# Editing a minibinder against a DUF721 domain-containing protein

The target was a DUF721 domain-containing protein: MRKINSAIDRIVARIAGGNAMLEHRALRDWNVVVGKVVAQVSVPVRVVKGTLYVSVKNSTWRQELSMLKPQILKKYEEKFGAGIIRDIHFQ

The starting minibinder: MSEKEGNEEDEKRNRRMRKLMKPKRKAFKEMVELEKEAKGASGKKKKKIMKKIKKIYKKLKKLEKALAKIIKEDNS

The two are predicted to dock like this:
Amino acid sequence: MRKINSAIDRIVARIAGGNAMLEHRALRDWNVVVGKVVAQVSVPVRVVKGTLYVSVKNSTWRQELSMLKPQILKKYEEKFGAGIIRDIHFQ
Amino acid sequence: MSEKEGNEEDEKRNRRMRKLMKPKRKAFKEMVELEKEAKGASGKKKKKIMKKIKKIYKKLKKLEKALAKIIKEDNS
Repeated sequence: MRKINSAIDRIVARIAGGNAMLEHRALRDWNVVVGKVVAQVSVPVRVVKGTLYVSVKNSTWRQELSMLKPQILKKYEEKFGAGIIRDIHFQ
Repeated sequence: MSEKEGNEEDEKRNRRMRKLMKPKRKAFKEMVELEKEAKGASGKKKKKIMKKIKKIYKKLKKLEKALAKIIKEDNS
């Protein structure tokens, strides 16, 4: 179980110039958010203006993950706060 | 043709995958809703919600195990 000191992380991120630390943590925690199976067929690439870009193995898996997008976004909101990851682009 | 046979195997694997992914998506959605509910709860109410989350987590683990087998077959 990965434990995030989210309150301290948010304070440090704001002091250090915004959300860069939290965005890095959002990339690192993809497997925790989506589970091992989804993480085996997808790779988080970057966060740009609140959109998480995720590379997916094939179109079939892209379709399946797109159907999970609302729930994945809710998990990101609960874990990192509103406004860090606002959308996901599957490619 | 061998391309046609390869596509049939891919289609069977995709059907098996989708059959498992549908209940996984439902369980994932339910767990997310319960986690949100638990965050706003305390005491006995929170304990009850955490029990439900534990049951769903077990279901997700079983589905993930079955899905992992399909992914291994695809990579072989």

All structures and binding outcomes described here were computed, and none was measured.

1. The first variant changed the binder's Arg25 to Glu, Lys29 to Arg, Glu33 to Gln and Glu64 to Leu. Arg25 had formed a salt bridge with target Glu64 and rested against target Met67 and Leu68. Lys29 had touched target Gln71, and the binder's own Glu64 target Val37. The result was a large predicted loss, with no reliable bound pose. Placing Glu25 opposite a target glutamate plausibly turned attraction into repulsion, though the other edits may have contributed.

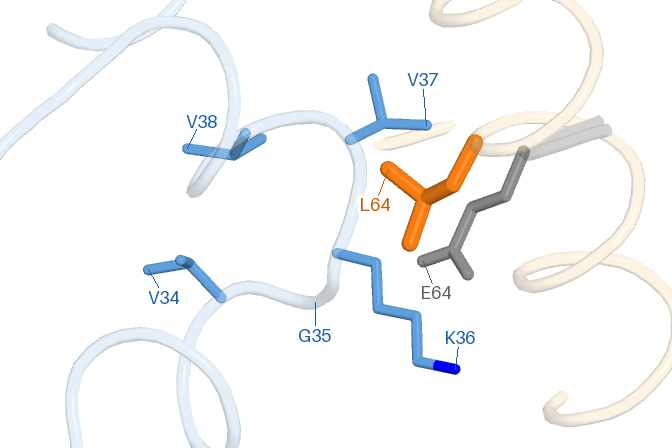
Binder Glu64 to Leu, overlaid on the earlier pose near target Val37, with the old side chain gray, the new one orange and target residues blue. In every panel, a dashed line is a polar contact in that particular model; a bond that most other predictions lack is treated as absent in the text.

2. Next came Arg25 to Lys, Phe28 to Leu and Asn75 to Trp. Besides Arg25's salt bridge, these involved Phe28's packing against target Leu68, Gln71 and Lys75, and Asn75's hydrogen bond to target Lys57. A large predicted loss followed, and the binder could not be placed with confidence. Keeping a positive charge at 25 and a hydrophobic residue at 28 was not enough in this combination.

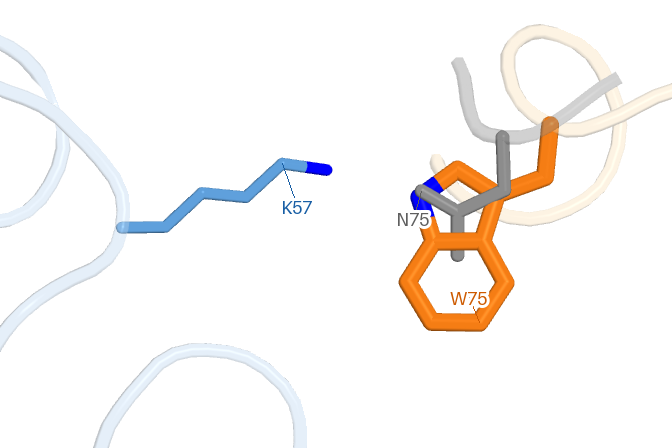
Binder Asn75 to Trp, overlaid on the earlier pose beside target Lys57.

3. This variant combined Met17 to Phe, Arg18 to Asn and Lys36 to Gln. Met17 had lain against target Thr60, Trp61 and Glu64, while the other two had only grazed the target. The edits brought a large predicted loss. No dependable pose emerged, but a rigid ring may have fitted poorly where flexible methionine had sat.

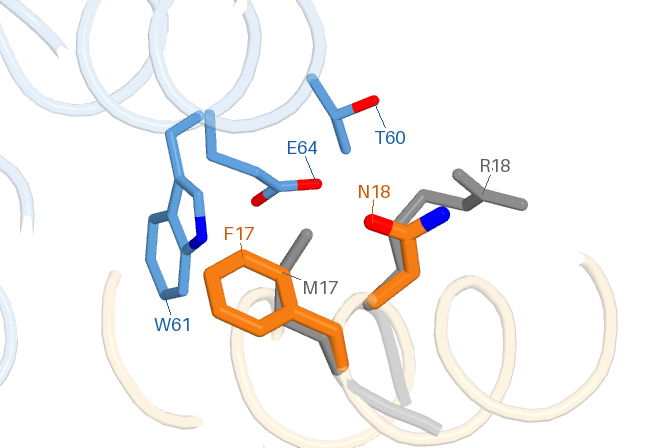
Binder Met17 to Phe and Arg18 to Asn, overlaid on the earlier pose by target Thr60, Trp61 and Glu64.

4. The binder's Lys39 to Leu, Glu64 to Val and Ala68 to Met were tried together. Lys39 had paired with target Glu78, Glu64 had leaned on target Val37, and Ala68 had just reached that valine. The predicted loss was large, and the binding mode uncertain. A missing salt bridge or crowding around the valine could explain it.

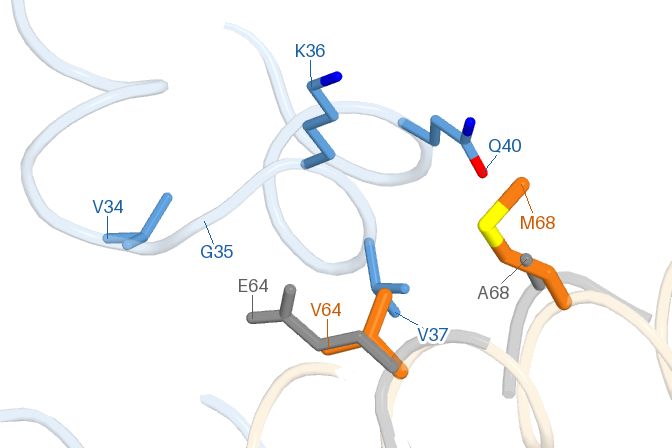
Binder Glu64 to Val and Ala68 to Met, overlaid on the earlier pose near target Val37 and Gln40.

5. A single edit, Lys36 to Ala, shortened a first-helix residue that had brushed target Glu78. It gave a predicted gain and became the best design so far. Ala36 lightly touched target Lys74 and Glu78, and binder Val32 picked up contact with target Gln71. Removing a long, positive side chain near target Lys74 may have eased repulsion or crowding.

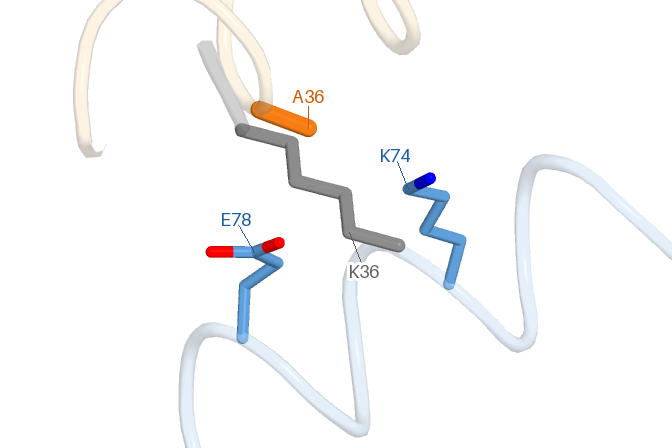
Binder Lys36 to Ala, with target Lys74 and Glu78.

6. With Ala36 carried forward, the binder received Arg18 to Lys, Phe28 to Met, Lys39 to Leu and Glu64 to Lys. Arg18 had been peripheral, while the others had met the target around Leu68, Glu78 and Val37, respectively. This produced a large predicted loss and no trustworthy pose. Giving up an aromatic ring and a salt bridge together probably cost too much.

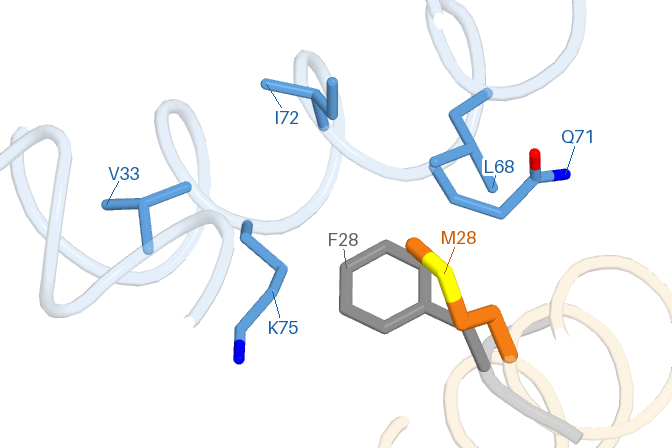
Binder Phe28 to Met, overlaid on the earlier pose among target Leu68, Gln71 and Lys75.

7. Another variant made Arg25 to Val, Phe28 to Ile, Ala36 to Ile and Asn75 to Phe. Arg25 and Phe28 had shared target Leu68, Ala36 had skimmed target Lys74 and Glu78, and Asn75 had bonded to target Lys57. The outcome was a large predicted loss. The pose was unresolved, but nonpolar residues at 25 and 75 could not have supplied the old polar side-chain contacts.

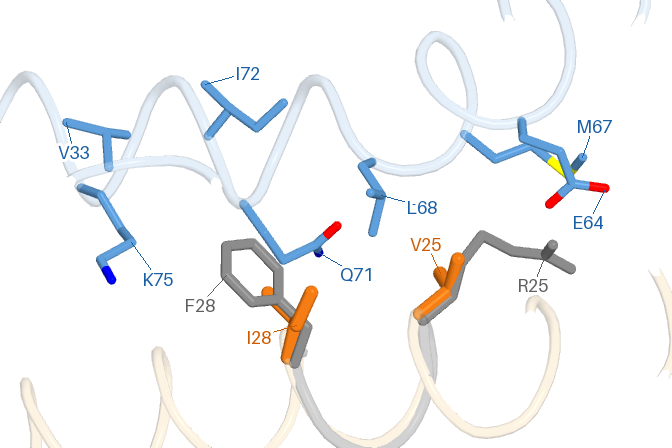
Binder Phe28 to Ile and Arg25 to Val, overlaid on the earlier pose near target Glu64, Leu68 and Gln71.

8. Met1 to Ser, Met17 to Thr and Gly40 to Arg came next. Only Met17 had steadily touched the target, at Thr60, Trp61 and Glu64. A large predicted gain made this the best design so far. Thr17 kept only the contact with target Trp61, which binder Leu67 now also reached. Binder Asn14 regained its hydrogen bond to target Thr60, while Val32 lost target Gln71. Ser1 and Arg40 made no lasting contact, so the smaller residue at 17 may have let the helices settle better, though it was never tested alone.

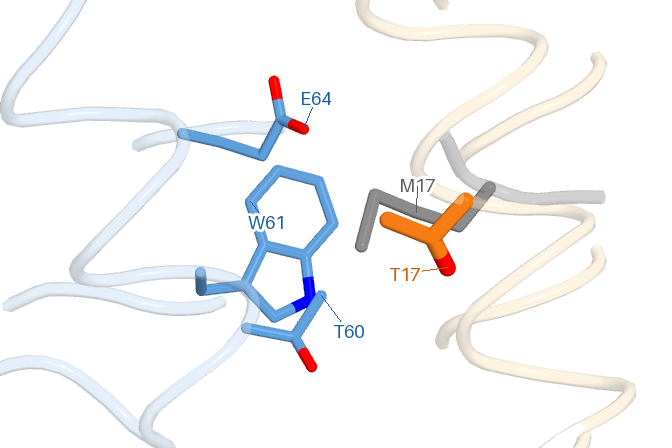
Binder Met17 to Thr, with target Thr60, Trp61 and Glu64.

9. Onto that design went Lys24 to Tyr, Lys39 to Arg, Ile56 to Val and Ser76 to Ala. Lys24 had grazed target Val34 and Val38, Lys39 had bridged to target Glu78, and the others had no steady partner. The variant showed a predicted gain, and all four edits were kept. Arg39 added packing to its salt bridge, and Tyr24 brushed target Leu68 as well as the valines. Binder Phe28 gained target Val34, and Ile71 gained target Gln40. Fuller coverage of this largely hydrophobic surface may explain the gain.

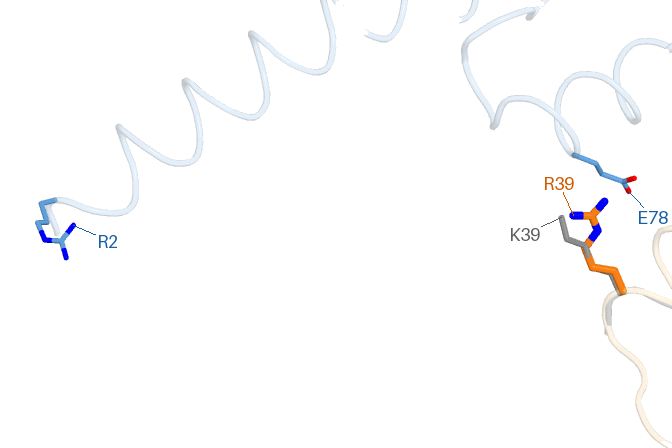
Binder Lys39 to Arg, with target Arg2 and Glu78.

10. The following binder edits were Arg25 to Gln, Phe28 to Ile, Glu64 to Lys and Asn75 to His. The old residues' target partners had included Glu64, Leu68, Val37 and Lys57, respectively. Together the edits caused a large predicted loss, leaving no convincing pose. Neutral glutamine cannot form a salt bridge, and isoleucine offers less surface than phenylalanine; either could have mattered.

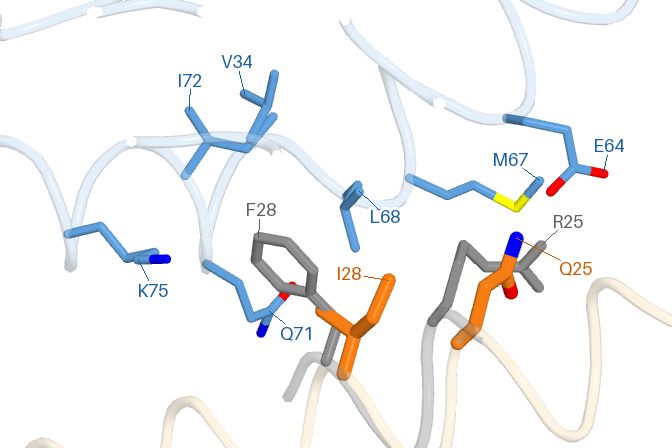
Binder Phe28 to Ile and Arg25 to Gln, overlaid on the earlier pose near target Val34, Glu64 and Leu68.

11. Ser2 to Asn, Glu3 to Asp and Lys46 to Arg altered residues with no regular target contact. Predicted binding was essentially unchanged, and the edits were dropped. The new side chains also stayed off the target, which probably explains their lack of effect.

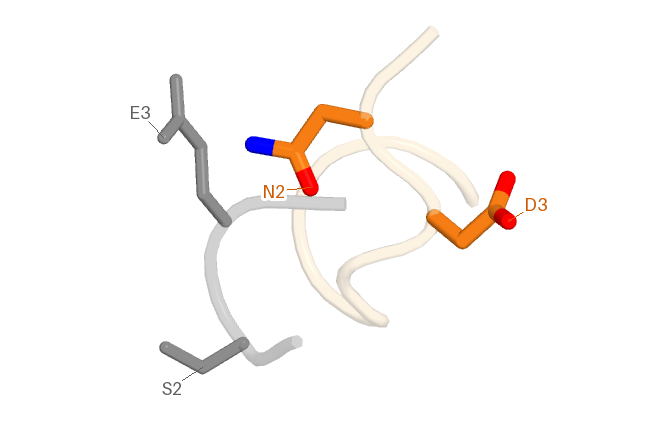
Binder Ser2 to Asn and Glu3 to Asp, with the old binder overlaid on the new pose and no target residue nearby.

12. This variant joined Met31 to Leu and Ile49 to Leu with Arg39 to Lys. Only Arg39 had engaged the target, through packing and a salt bridge at Glu78. There was no clear predicted gain or loss, so the best design so far stood. Lys39 kept the bridge without the packing, suggesting that charge mattered more than arginine's extra surface.

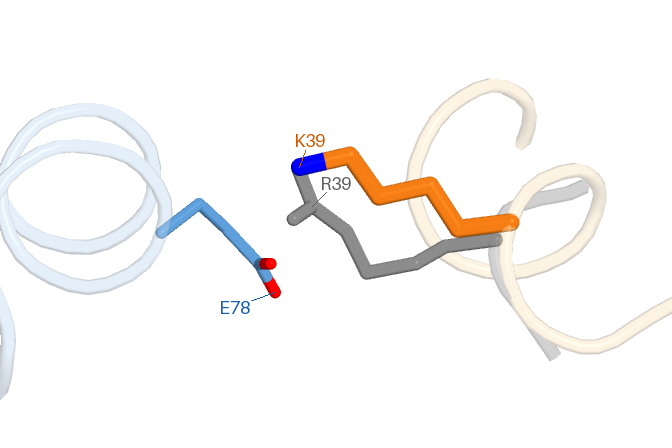
Binder Arg39 to Lys, beside target Glu78.

13. Met31 to Leu and Arg39 to Lys were then paired with Lys46 to Arg. Again, only Arg39 had a steady partner, target Glu78. The prediction stayed about level, and nothing was carried forward. Lys39 still made the salt bridge, hinting that the gain in variant 9 owed little to arginine itself.

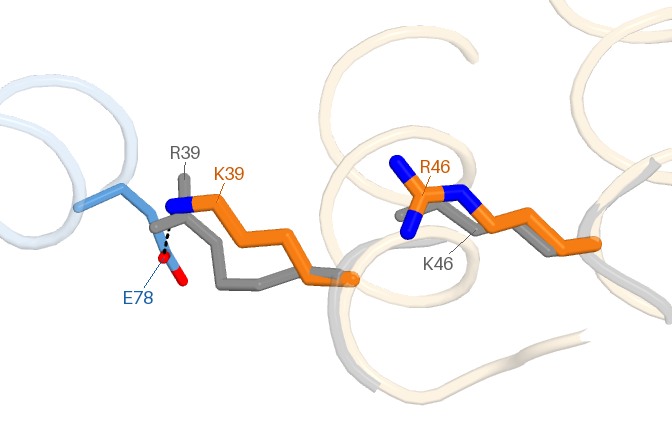
Binder Arg39 to Lys and Lys46 to Arg, with target Glu78.

14. Glu33 to Asp shortened a first-helix residue that had made no consistent target contact. Predicted binding held steady, and the edit was not kept. Asp33 did form a salt bridge with target Lys74, but an exposed ion pair may barely repay the cost of displacing water.

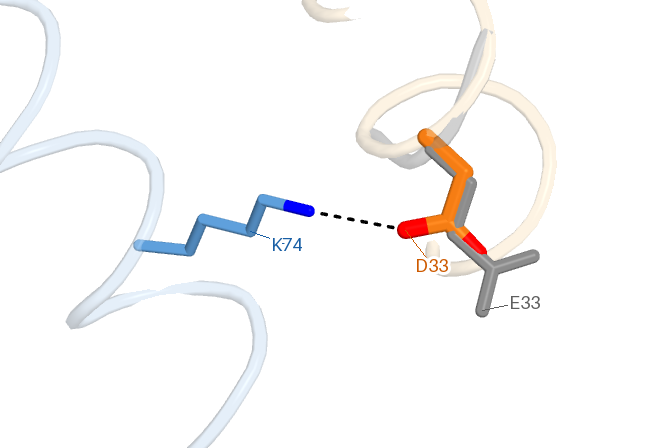
Binder Glu33 to Asp, beside target Lys74.

15. Arg18 to Tyr, Arg25 to His, Phe28 to Tyr and Ile71 to Phe were made together. Arg18 had skimmed target Thr60 and Glu64, Arg25 and Phe28 had covered the surface around target Leu68, and Ile71 had met target Gln40, Val41 and Trp61. The variant suffered a large predicted loss and had no well-defined pose. Histidine probably could not replace arginine's salt bridge, and the added bulk elsewhere may have clashed.

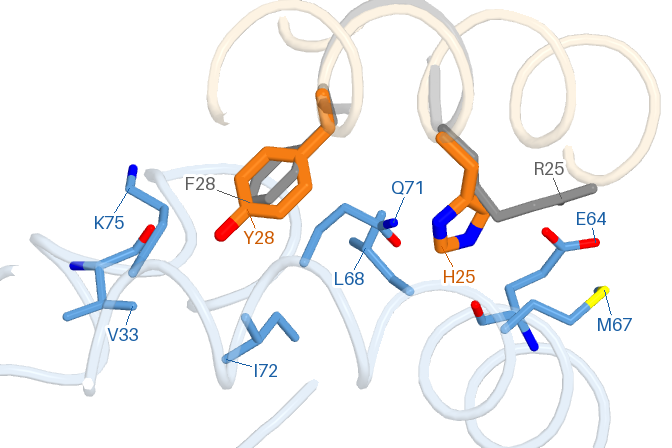
Binder Phe28 to Tyr and Arg25 to His, overlaid on the earlier pose near target Glu64, Leu68 and Lys75.

16. Gly6 to Leu and Leu60 to Met, both at positions without stable target contact, accompanied Arg39 to Lys opposite target Glu78. The predicted effect was negligible, and the edits were set aside. Lys39 retained the salt bridge but not the packing, and binder Ile71 lost target Gln40, so both lost contacts appeared dispensable.

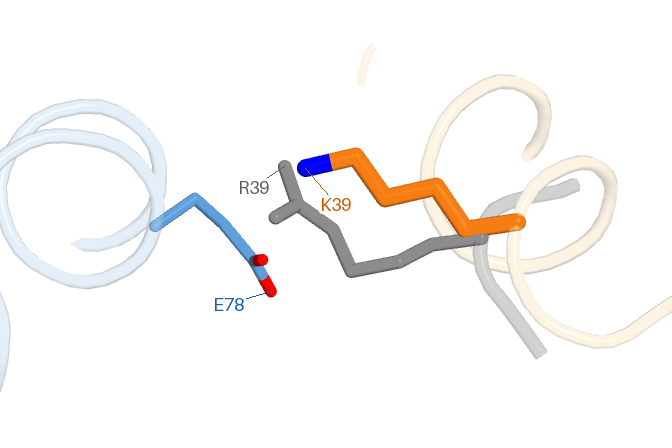
Binder Arg39 to Lys, with target Glu78.

The best design overall was variant 9, a large predicted gain over the start, with a confidently modelled interface. It carried Met1 to Ser, Met17 to Thr, Lys24 to Tyr, Lys36 to Ala, Lys39 to Arg, Gly40 to Arg, Ile56 to Val and Ser76 to Ala.

Its sequence: SSEKEGNEEDEKRNRRTRKLMKPYRKAFKEMVELEAEARRASGKKKKKIMKKIKKVYKKLKKLEKALAKIIKEDNA

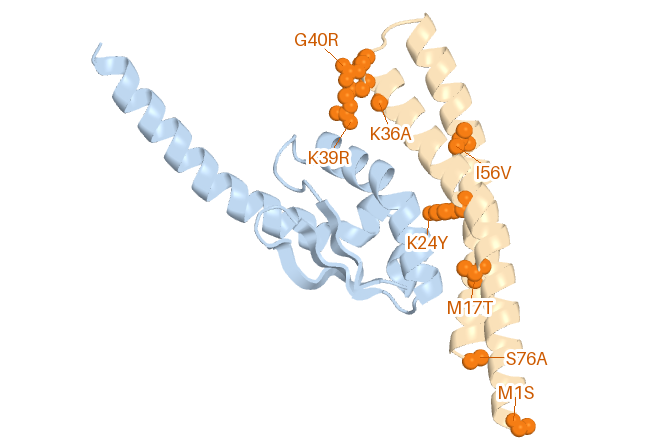
The final complex, with the target pale blue, the binder pale orange and side chains that differ from the start as orange spheres.

The predictions favored a binder with hydrophobic packing flanked by matched charges. On the first helix, that meant Met21 against target Trp61, Arg25 paired with target Glu64, Phe28 against target Val34 and Leu68, and either Lys or Arg at 39 facing target Glu78. On the second, binder Glu64 and Leu67 covered target Val37, Ile71 met target Val41 and Trp61, and Asp74 and Asn75 held target Lys57. Small side chains were favored at 36 and, less certainly, at 17.

The predictions argued against replacing the binder's Arg25, Phe28, Glu64 or Asn75, removing the charge at 39, or putting Phe at 17. Each of those losses involved several edits, so the warnings apply most firmly to the combinations tried.